A tryptophan sits among leucines, an isoleucine and a phenylalanine on a largely helical patch of the target, ribonuclease VapC from Pseudomonadota. A 65-residue minibinder faces this patch with its first and third helices.

Target sequence: MILLDTSVWIDHFRQKDAQVAAILQSGLALTHPFVIGELACGSLKSRTSILGLLGTLPQARAAREHEALFFIDRHKLMGQGIGYIDAHLLAATALTEGAKLWTRDKRLGALAQRLELAYLKAAH

Starting binder sequence: DEDLYFLILLLKAAIRESGVPLSPEERARLERVARRARRGDATDDEVEKLIRAFRAARRRARRRQ

Backbone model:
């Protein structure tokens, strides 16, 4: 299962991404309440339909507030150039068995790789 | 416009996750509209009708719980 962060969804809205399409078609896409919330703060075409359909997709296990704060401290995520939502996405990915995080943010992506939580497309 | 194919991909994923059964006729219609959307030939109206039908079917399924 692959948690798509906000940057991946936004990039797909601006130009089609065959990899996002393949992940959706394969049933591998995970959402997160904060990703849906960030998308809701933007300008969406077909807003009601997109948000409604996203709400029916599988969700990664959202970290509770104390779990996210523990995760930040445990993995030294402070001062790395990511925000609280980013830390929540890393924590949710770690809490969800078999999940990987896909992001276009270079700093978040590097931290996800360090934690072995990054989605890496297979070369084969 | 260009996002109608994306709406169809989301709809298919939502149908899979919800377990709402589709009749053979409903699935055939979904696939026809999906092919048109991929080519850029689908209309907003026909895609939105599919989404509304799915949401109504999902609401009916939840009431039986």
């Amino acid at each position: 299962m692959i948690l798509l962060d906000t940057s991946v969804w936004i990039d797909h809205f601006r130009q089609k991404d065959a990899q996002v399409a393949a992940i959706l078609q394969s049933g591998l896409a995970l959402t997160h309440p904060f990703v849906i919330g960030e998308l809701a703060c933007g300008s969406l075409k077909s807003r009601t339909s997109i948000l409604g359909l996203l709400g029916t997709l599988p969700q990664a296990r959202a970290a509770r507030e104390h779990e996210a704060l523990f995760f930040i401290d445990r993995h030294k995520l402070m001062g790395q150039g990511i925000g609280y939502i980013d830390a929540h996405l890393l924590a949710a990915t770690a809490l969800t068995e078999g999940a990987k995080l896909w992001t276009r943010d270079k700093r978040l992506g590097a931290l996800a790789q360090r934690l072995e939580l990054a989605y890496l497309k297979a070369a084969h | 416009d260009e996002d109608l194919y994306f709406l169809i991909l989301l709809l298919k994923a939502a149908i899979r996750e919800s377990g709402v059964p589709l009749s053979p006729e409903e699935r055939a219609r979904l696939e026809r509209v999906a092919r048109r959307a991929r080519r850029g030939d689908a209309t907003d109206d026909e895609v939105e009708k599919l989404i509304r039908a799915f949401r109504a079917a999902r609401r009916r399924a939840r009431r039986r719980q």

All structures and outcomes here come from computed models judged at the interface, not from measurements. Each candidate edits the binder and is compared with the baseline, the best design so far.

## Candidate 1: Asp1Ser

Problem: What does Asp1Ser do at the binder's N-terminus?

Solution: Predicted binding is unchanged. Asp1 forms a salt bridge with target Lys45, while the uncharged serine finds no lasting partner. A charge pair at the end of the chain seems to add little, and the baseline stays.

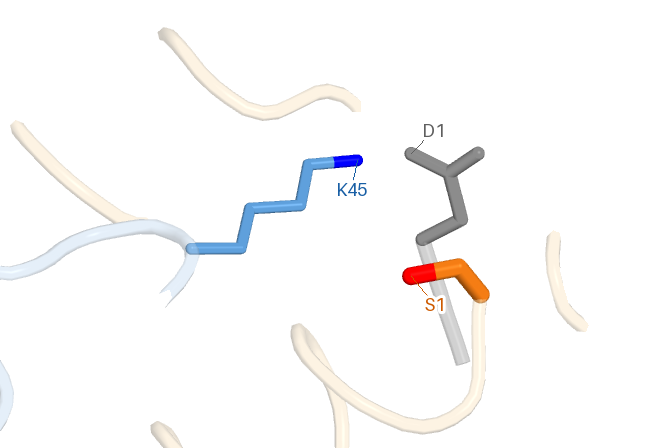
Asp1Ser is shown with target Lys45, with the old side chain gray, the new one orange and the target blue. Each close-up shows one of several predicted models, with close polar atoms joined by dashes; only those that persist from model to model count as bonds in the text.

## Candidate 2: Leu7Val

Problem: How does Leu7Val, a shortening in the first helix, fare?

Solution: It leaves predicted binding about the same. Leu7 rests against target Ser46, whereas valine meets target Ile50. Elsewhere, binder Glu2 picks up target Lys16, while binder Ile51 and Arg58 lose their contacts. These shifts may offset one another, and the edit is not kept.

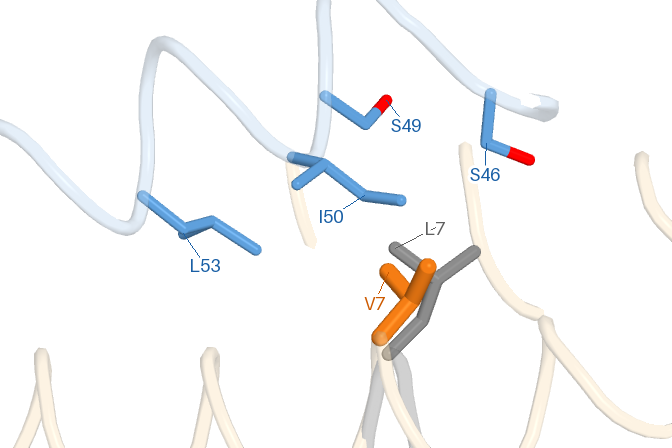
Leu7Val appears beside target Ser46, Ser49, Ile50 and Leu53.

## Candidate 3: Leu10Val

Problem: What follows from Leu10Val, one turn along the same helix?

Solution: Predicted binding is reduced. Leu10 nestles among target Trp9, Leu24, Ile50 and Leu53, and with valine the binder cannot be placed reliably. The shorter side chain probably fails to fill this hydrophobic pocket. Leucine stays.

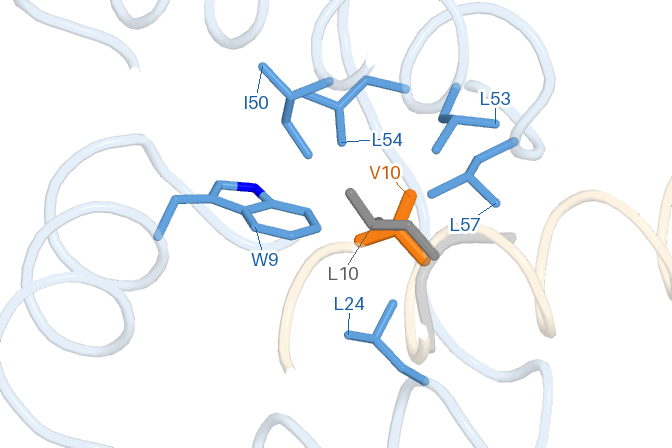
Leu10Val is drawn among target Trp9, Leu24, Ile50, Leu53, Leu54 and Leu57.

## Candidate 4: Arg55Asn

Problem: What is the effect of Arg55Asn in the third helix?

Solution: Predicted binding holds level. Arg55 only grazes target Thr48, and asparagine has no stable contact, so there is apparently little to lose here. Binder Ile51 also slips off target Ser49. The edit is set aside.

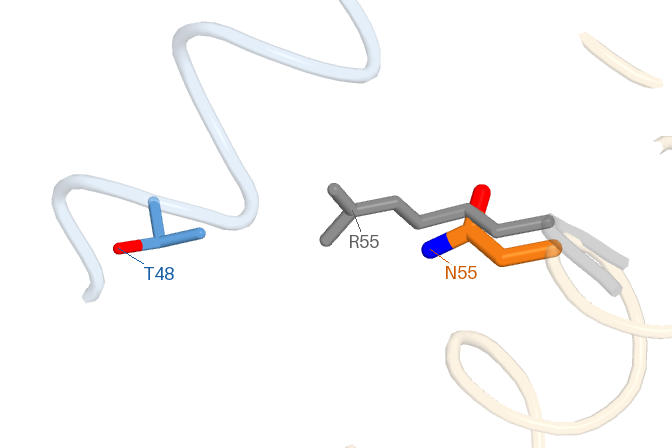
Arg55Asn is shown near target Thr48.

## Candidate 5: Leu10Met

Problem: How does the first helix take the longer, more flexible side chain of Leu10Met?

Solution: The edit reduces predicted binding. Methionine keeps target Ile50 and Leu53 and adds Leu54, but gives up Trp9 and Leu24. New contacts from binder Asp3 to target Lys45 and binder Phe6 to target Val20 do not make up the difference. Leucine, whose forked tip may span the pocket better, is retained.

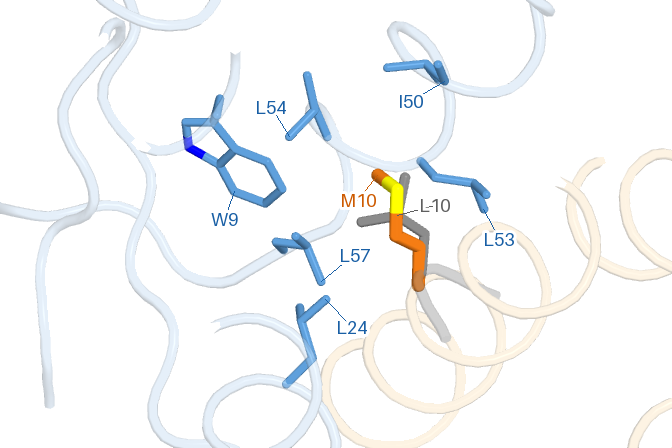
Leu10Met is seen with target Trp9, Leu24, Ile50, Leu53, Leu54 and Leu57.

## Candidate 6: Arg55Phe

Problem: What happens when Arg55Phe puts an aromatic ring on the third helix?

Solution: Predicted binding is improved. Where arginine merely brushes target Thr48, phenylalanine lies against target Gly52, Leu53 and Thr56. Glycine has no side chain, so it plausibly leaves a shallow hollow in the target helix that a flat ring can cover and the small, polar asparagine cannot. This candidate becomes the baseline.

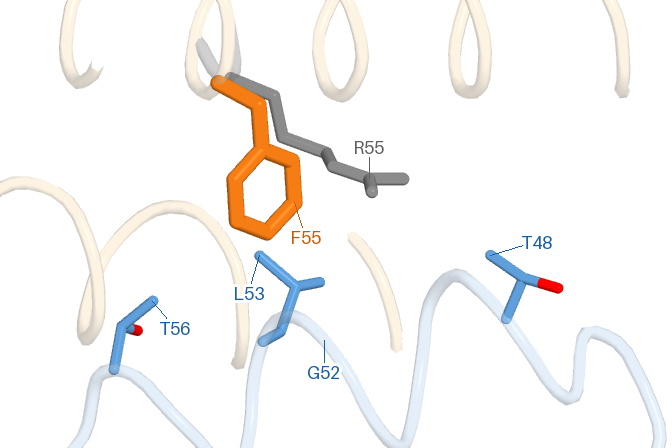
Arg55Phe appears with target Thr48, Gly52, Leu53 and Thr56.

## Candidate 7: Arg16Ile

Problem: What comes of trading charge for a nonpolar side chain with Arg16Ile, in the first helix?

Solution: This improves predicted binding. Arginine's hydrogen bond to the backbone of target Leu24 gives way to isoleucine packing against target Gly27. Other binder residues adjust: Leu7 gains target Ile50, Leu9 gains target Leu24, Leu10 shifts from target Leu24 to Ile50, and Ile51 leaves target Ser49. The new nonpolar packing seems worth more than the hydrogen bond, and Ile16 is carried forward.

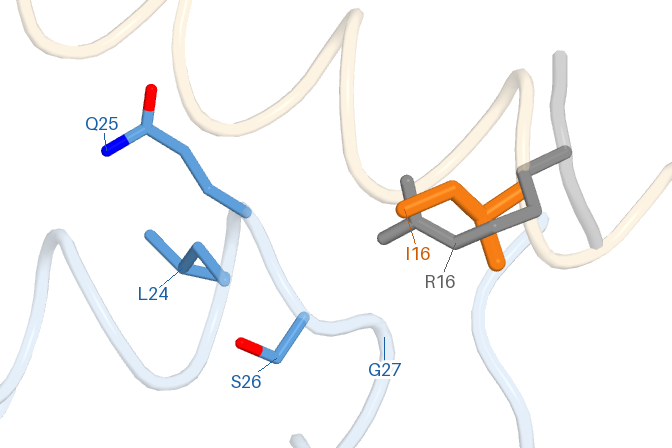
Arg16Ile is drawn beside target Leu24, Gln25, Ser26 and Gly27.

## Candidate 8: Phe54Tyr

Problem: What does the added hydroxyl of Phe54Tyr do in the third helix?

Solution: Predicted binding is reduced, and the baseline stands. Both rings lean on target Leu53, so the contacts do not explain the loss. The hydroxyl has no hydrogen-bond partner on the target in this model, which may carry a cost.

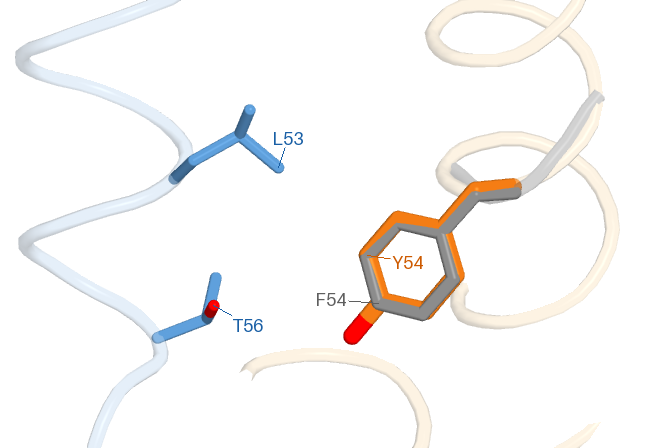
Phe54Tyr is shown with target Leu53 and Thr56.

## Candidate 9: Asp3Asn, Phe6Gly, Glu17Ala, Phe54Tyr

Problem: How do Asp3Asn in the N-terminal loop, Phe6Gly and Glu17Ala in the first helix, and Phe54Tyr in the third act together?

Solution: Together they improve predicted binding, and all four enter the baseline. Asp3 touches target Lys45, whereas Asn3 hydrogen-bonds to the backbone of target His12 and makes a backbone-to-backbone bond with target Phe13. The Phe6 ring, which covers target Trp9, His12, Phe13 and Ile50, is removed, and Gly6 bonds to His12 through its own backbone. Losing the ring may let the two chains draw closer: binder Leu9 gains target His12 and binder Leu10 gains target Phe13 and Leu57, although binder Leu7 leaves target Ser46.

Ala17 keeps glutamate's contacts with target Leu57 and Pro58 without bringing a charge to these nonpolar residues. Tyr54 still rests on target Leu53 and now hydrogen-bonds to target Thr56, a partner it lacks when introduced alone. No single edit can be credited with the gain.

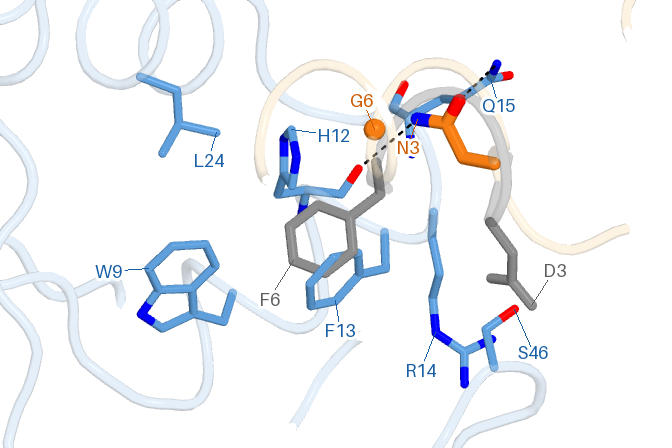
Phe6Gly and Asp3Asn appear with target Trp9, His12, Phe13, Arg14, Gln15, Leu24 and Ser46.

## Candidate 10: Phe55Ile

Problem: What results when Phe55Ile swaps a ring in the third helix for a branched side chain?

Solution: The result is reduced predicted binding. Isoleucine holds none of phenylalanine's contacts with target Gly52, Leu53 and Thr56, and binder Tyr54 loses its hydrogen bond to that threonine. The position appears to need reach and a broad face as well as hydrophobicity. Phe55 remains.

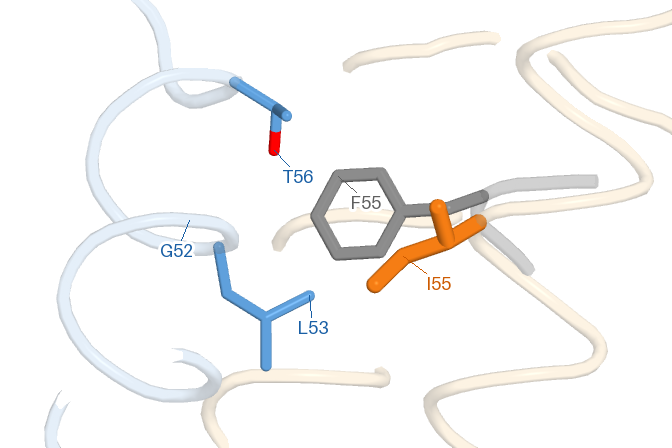
Phe55Ile is seen against target Gly52, Leu53 and Thr56.

## Candidate 11: Leu7Ala, Leu9Tyr, Leu10Phe, Ala17Ser

Problem: How does the design respond to Leu7Ala, Leu9Tyr, Leu10Phe and Ala17Ser, all in the first helix?

Solution: Predicted binding is sharply reduced, and none is kept. In the baseline, Leu7 meets target Ser49, Leu9 lies on target His12, Ala21, Leu24 and Gln25, and Ala17 meets target Leu57 and Pro58. Leu10 is enclosed by target Trp9, Phe13, Ile50, Leu53, Leu54 and Leu57. The edited binder has no dependable position on the target. Two new rings may crowd a close fit, but the four effects cannot be separated.

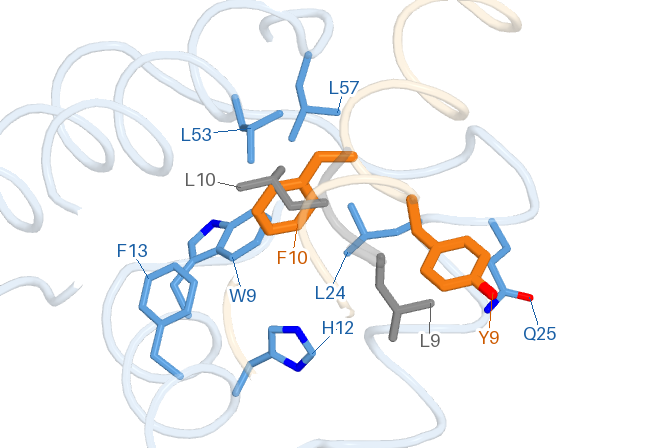
Leu10Phe and Leu9Tyr are drawn with target Trp9, His12, Phe13, Leu24, Gln25, Leu53 and Leu57.

## Candidate 12: Ala13Gln, Pro21Glu, Ile51Val, Arg58Leu

Problem: What do Ala13Gln in the first helix, Pro21Glu in a loop, and Ile51Val and Arg58Leu in the third helix add up to?

Solution: Predicted binding is essentially unchanged. Ala13 touches only target Leu24, while glutamine also reaches target Gly27, Ala29 and Leu57 and hydrogen-bonds to the target backbone at Gly27, Leu28 and Ala29. Position 21 has no lasting contact either way, Val51 keeps target Ser49 and Leu53, and Leu58 only skims target Thr56, where arginine packs. Binder Asp1 gains a salt bridge to target Lys45. The added contacts bring no net benefit, so the baseline holds.

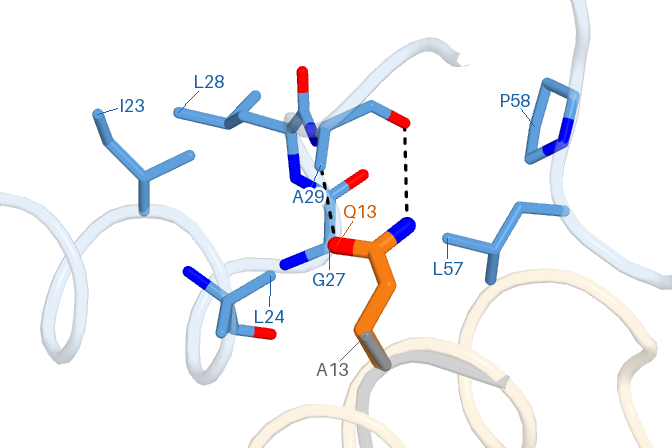
Ala13Gln is shown among target Ile23, Leu24, Gly27, Leu28, Ala29, Leu57 and Pro58.

## Candidate 13: Leu10Glu, Ile16Leu, Ala17Ser, Glu48Leu

Problem: Where do Leu10Glu, Ile16Leu and Ala17Ser in the first helix lead when joined by Glu48Leu in the third?

Solution: They greatly reduce predicted binding and are dropped. In the baseline, Leu10 fills its pocket, Ile16 touches target Gln25 and Gly27, Ala17 touches target Leu57 and Pro58, and Glu48 hydrogen-bonds to target Ser49. After the edits, no trustworthy complex emerges. Burying a charge among hydrophobic side chains is costly, making Leu10Glu the likeliest cause, though it is not tested alone.

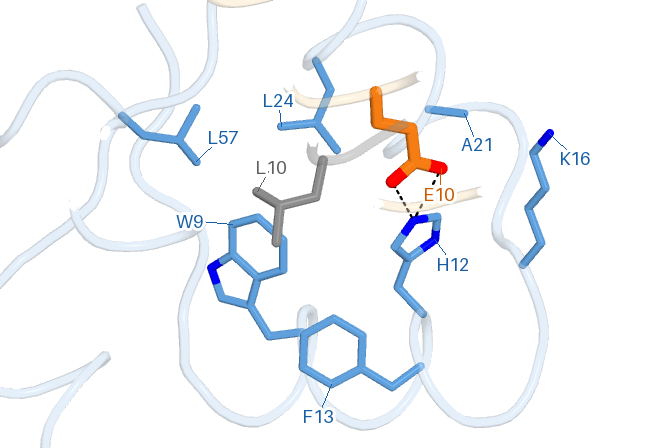
Leu10Glu appears with target Trp9, His12, Phe13, Lys16, Ala21, Leu24 and Leu57.

## Candidate 14: Ala13Ile

Problem: What does Ala13Ile do on its own in the first helix?

Solution: Predicted binding is reduced by a wide margin. Isoleucine keeps alanine's contact with target Leu24 and adds Leu57, but binder Leu10 loses target Ile50 and binder Ile16 loses target Gly27. Since glutamine is tolerated here alongside other edits, size alone is an unlikely cause. Branching next to the backbone may instead nudge the helix out of place. Ala13 stays.

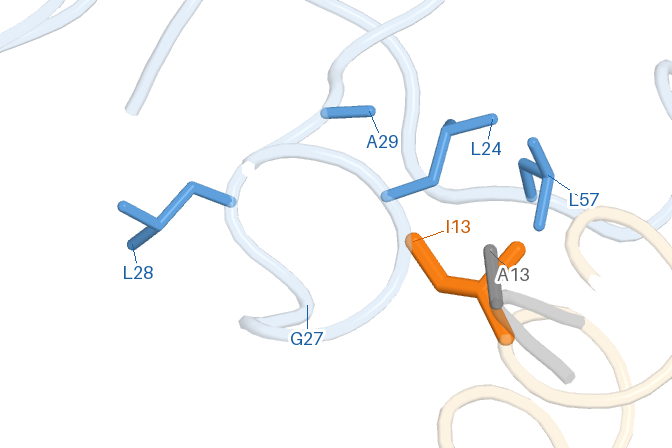
Ala13Ile is drawn beside target Leu24, Gly27, Leu28, Ala29 and Leu57.

## Candidate 15: Glu48His

Problem: How does Glu48His play out in the third helix?

Solution: There is no real change in predicted binding. Histidine, like glutamate, hydrogen-bonds to target Ser49, suggesting that a negative charge is not required. The baseline keeps Glu48.

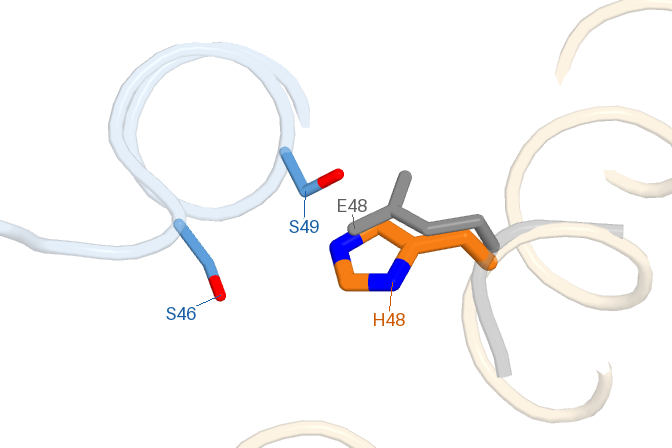
Glu48His is seen near target Ser46 and Ser49.

## Candidate 16: Asp1Gly, Ala13Met, Ser18Thr, Arg58Leu

Problem: What happens with Asp1Gly at the N-terminus, Ala13Met and Ser18Thr in the first helix, and Arg58Leu in the third?

Solution: Predicted binding stays about level. Methionine extends beyond alanine's contact with target Leu24 to target Gly27, Ala29, Leu57 and Pro58. Like glutamine, it is unbranched near the backbone, which may be why it fits. Gly1 loses a faint contact with target Lys45, Thr18 gains one with target Thr56, and Leu58 retains just a trace of arginine's packing on that threonine. These edits are not adopted.

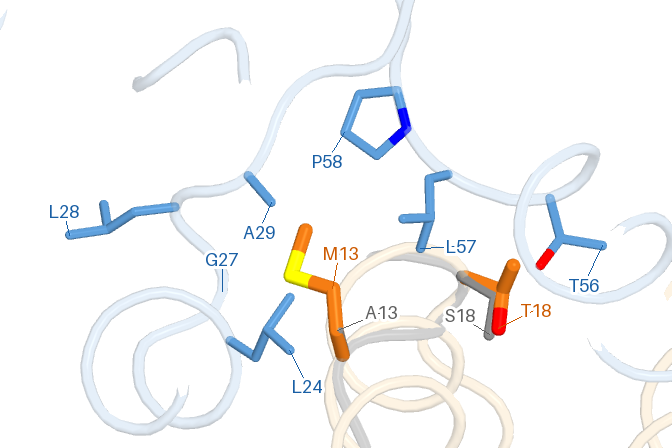
Ala13Met and Ser18Thr are shown with target Leu24, Gly27, Leu28, Ala29, Thr56, Leu57 and Pro58.

## The resulting design

The best design is candidate 9, which carries Asp3Asn, Phe6Gly, Arg16Ile, Glu17Ala, Phe54Tyr and Arg55Phe. Its predicted binding is greatly improved over the start, and its interface is modelled with confidence.

Final binder sequence: DENLYGLILLLKAAIIASGVPLSPEERARLERVARRARRGDATDDEVEKLIRAYFAARRRARRRQ

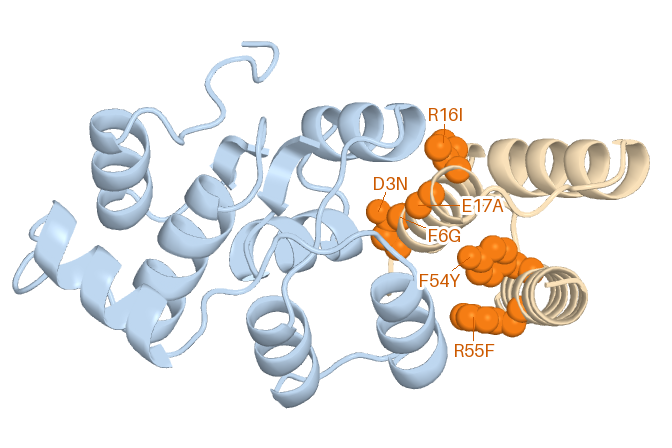
The whole final complex has the target in pale blue and the binder in pale orange, with side chains that differ from the start as orange spheres.

## What this target wants

The predictions favor a first helix anchored by Leu10 in the pocket of target Trp9, Phe13, Ile50, Leu53, Leu54 and Leu57. Binder Leu9 and Leu11 flank it, and the nonpolar Ile16 covers target Gly27. On the third helix, they favor an aromatic ring at position 55, across target Gly52, Leu53 and Thr56. Binder Asn3, Gly6, Ala17 and Tyr54 are favored as a group, which brings hydrogen bonds to target His12, Phe13 and Thr56 and sets a small side chain against target Leu57 and Pro58.

Binder positions 1, 7 and 48 tolerate the single edits tried there. The predictions argue against replacing Leu10, even with valine or methionine, against isoleucine at positions 13 and 55, and against Tyr54 where its hydroxyl lacks a partner. At position 13, alanine suffices, and longer, flexible side chains add contacts without an evident gain in predicted binding.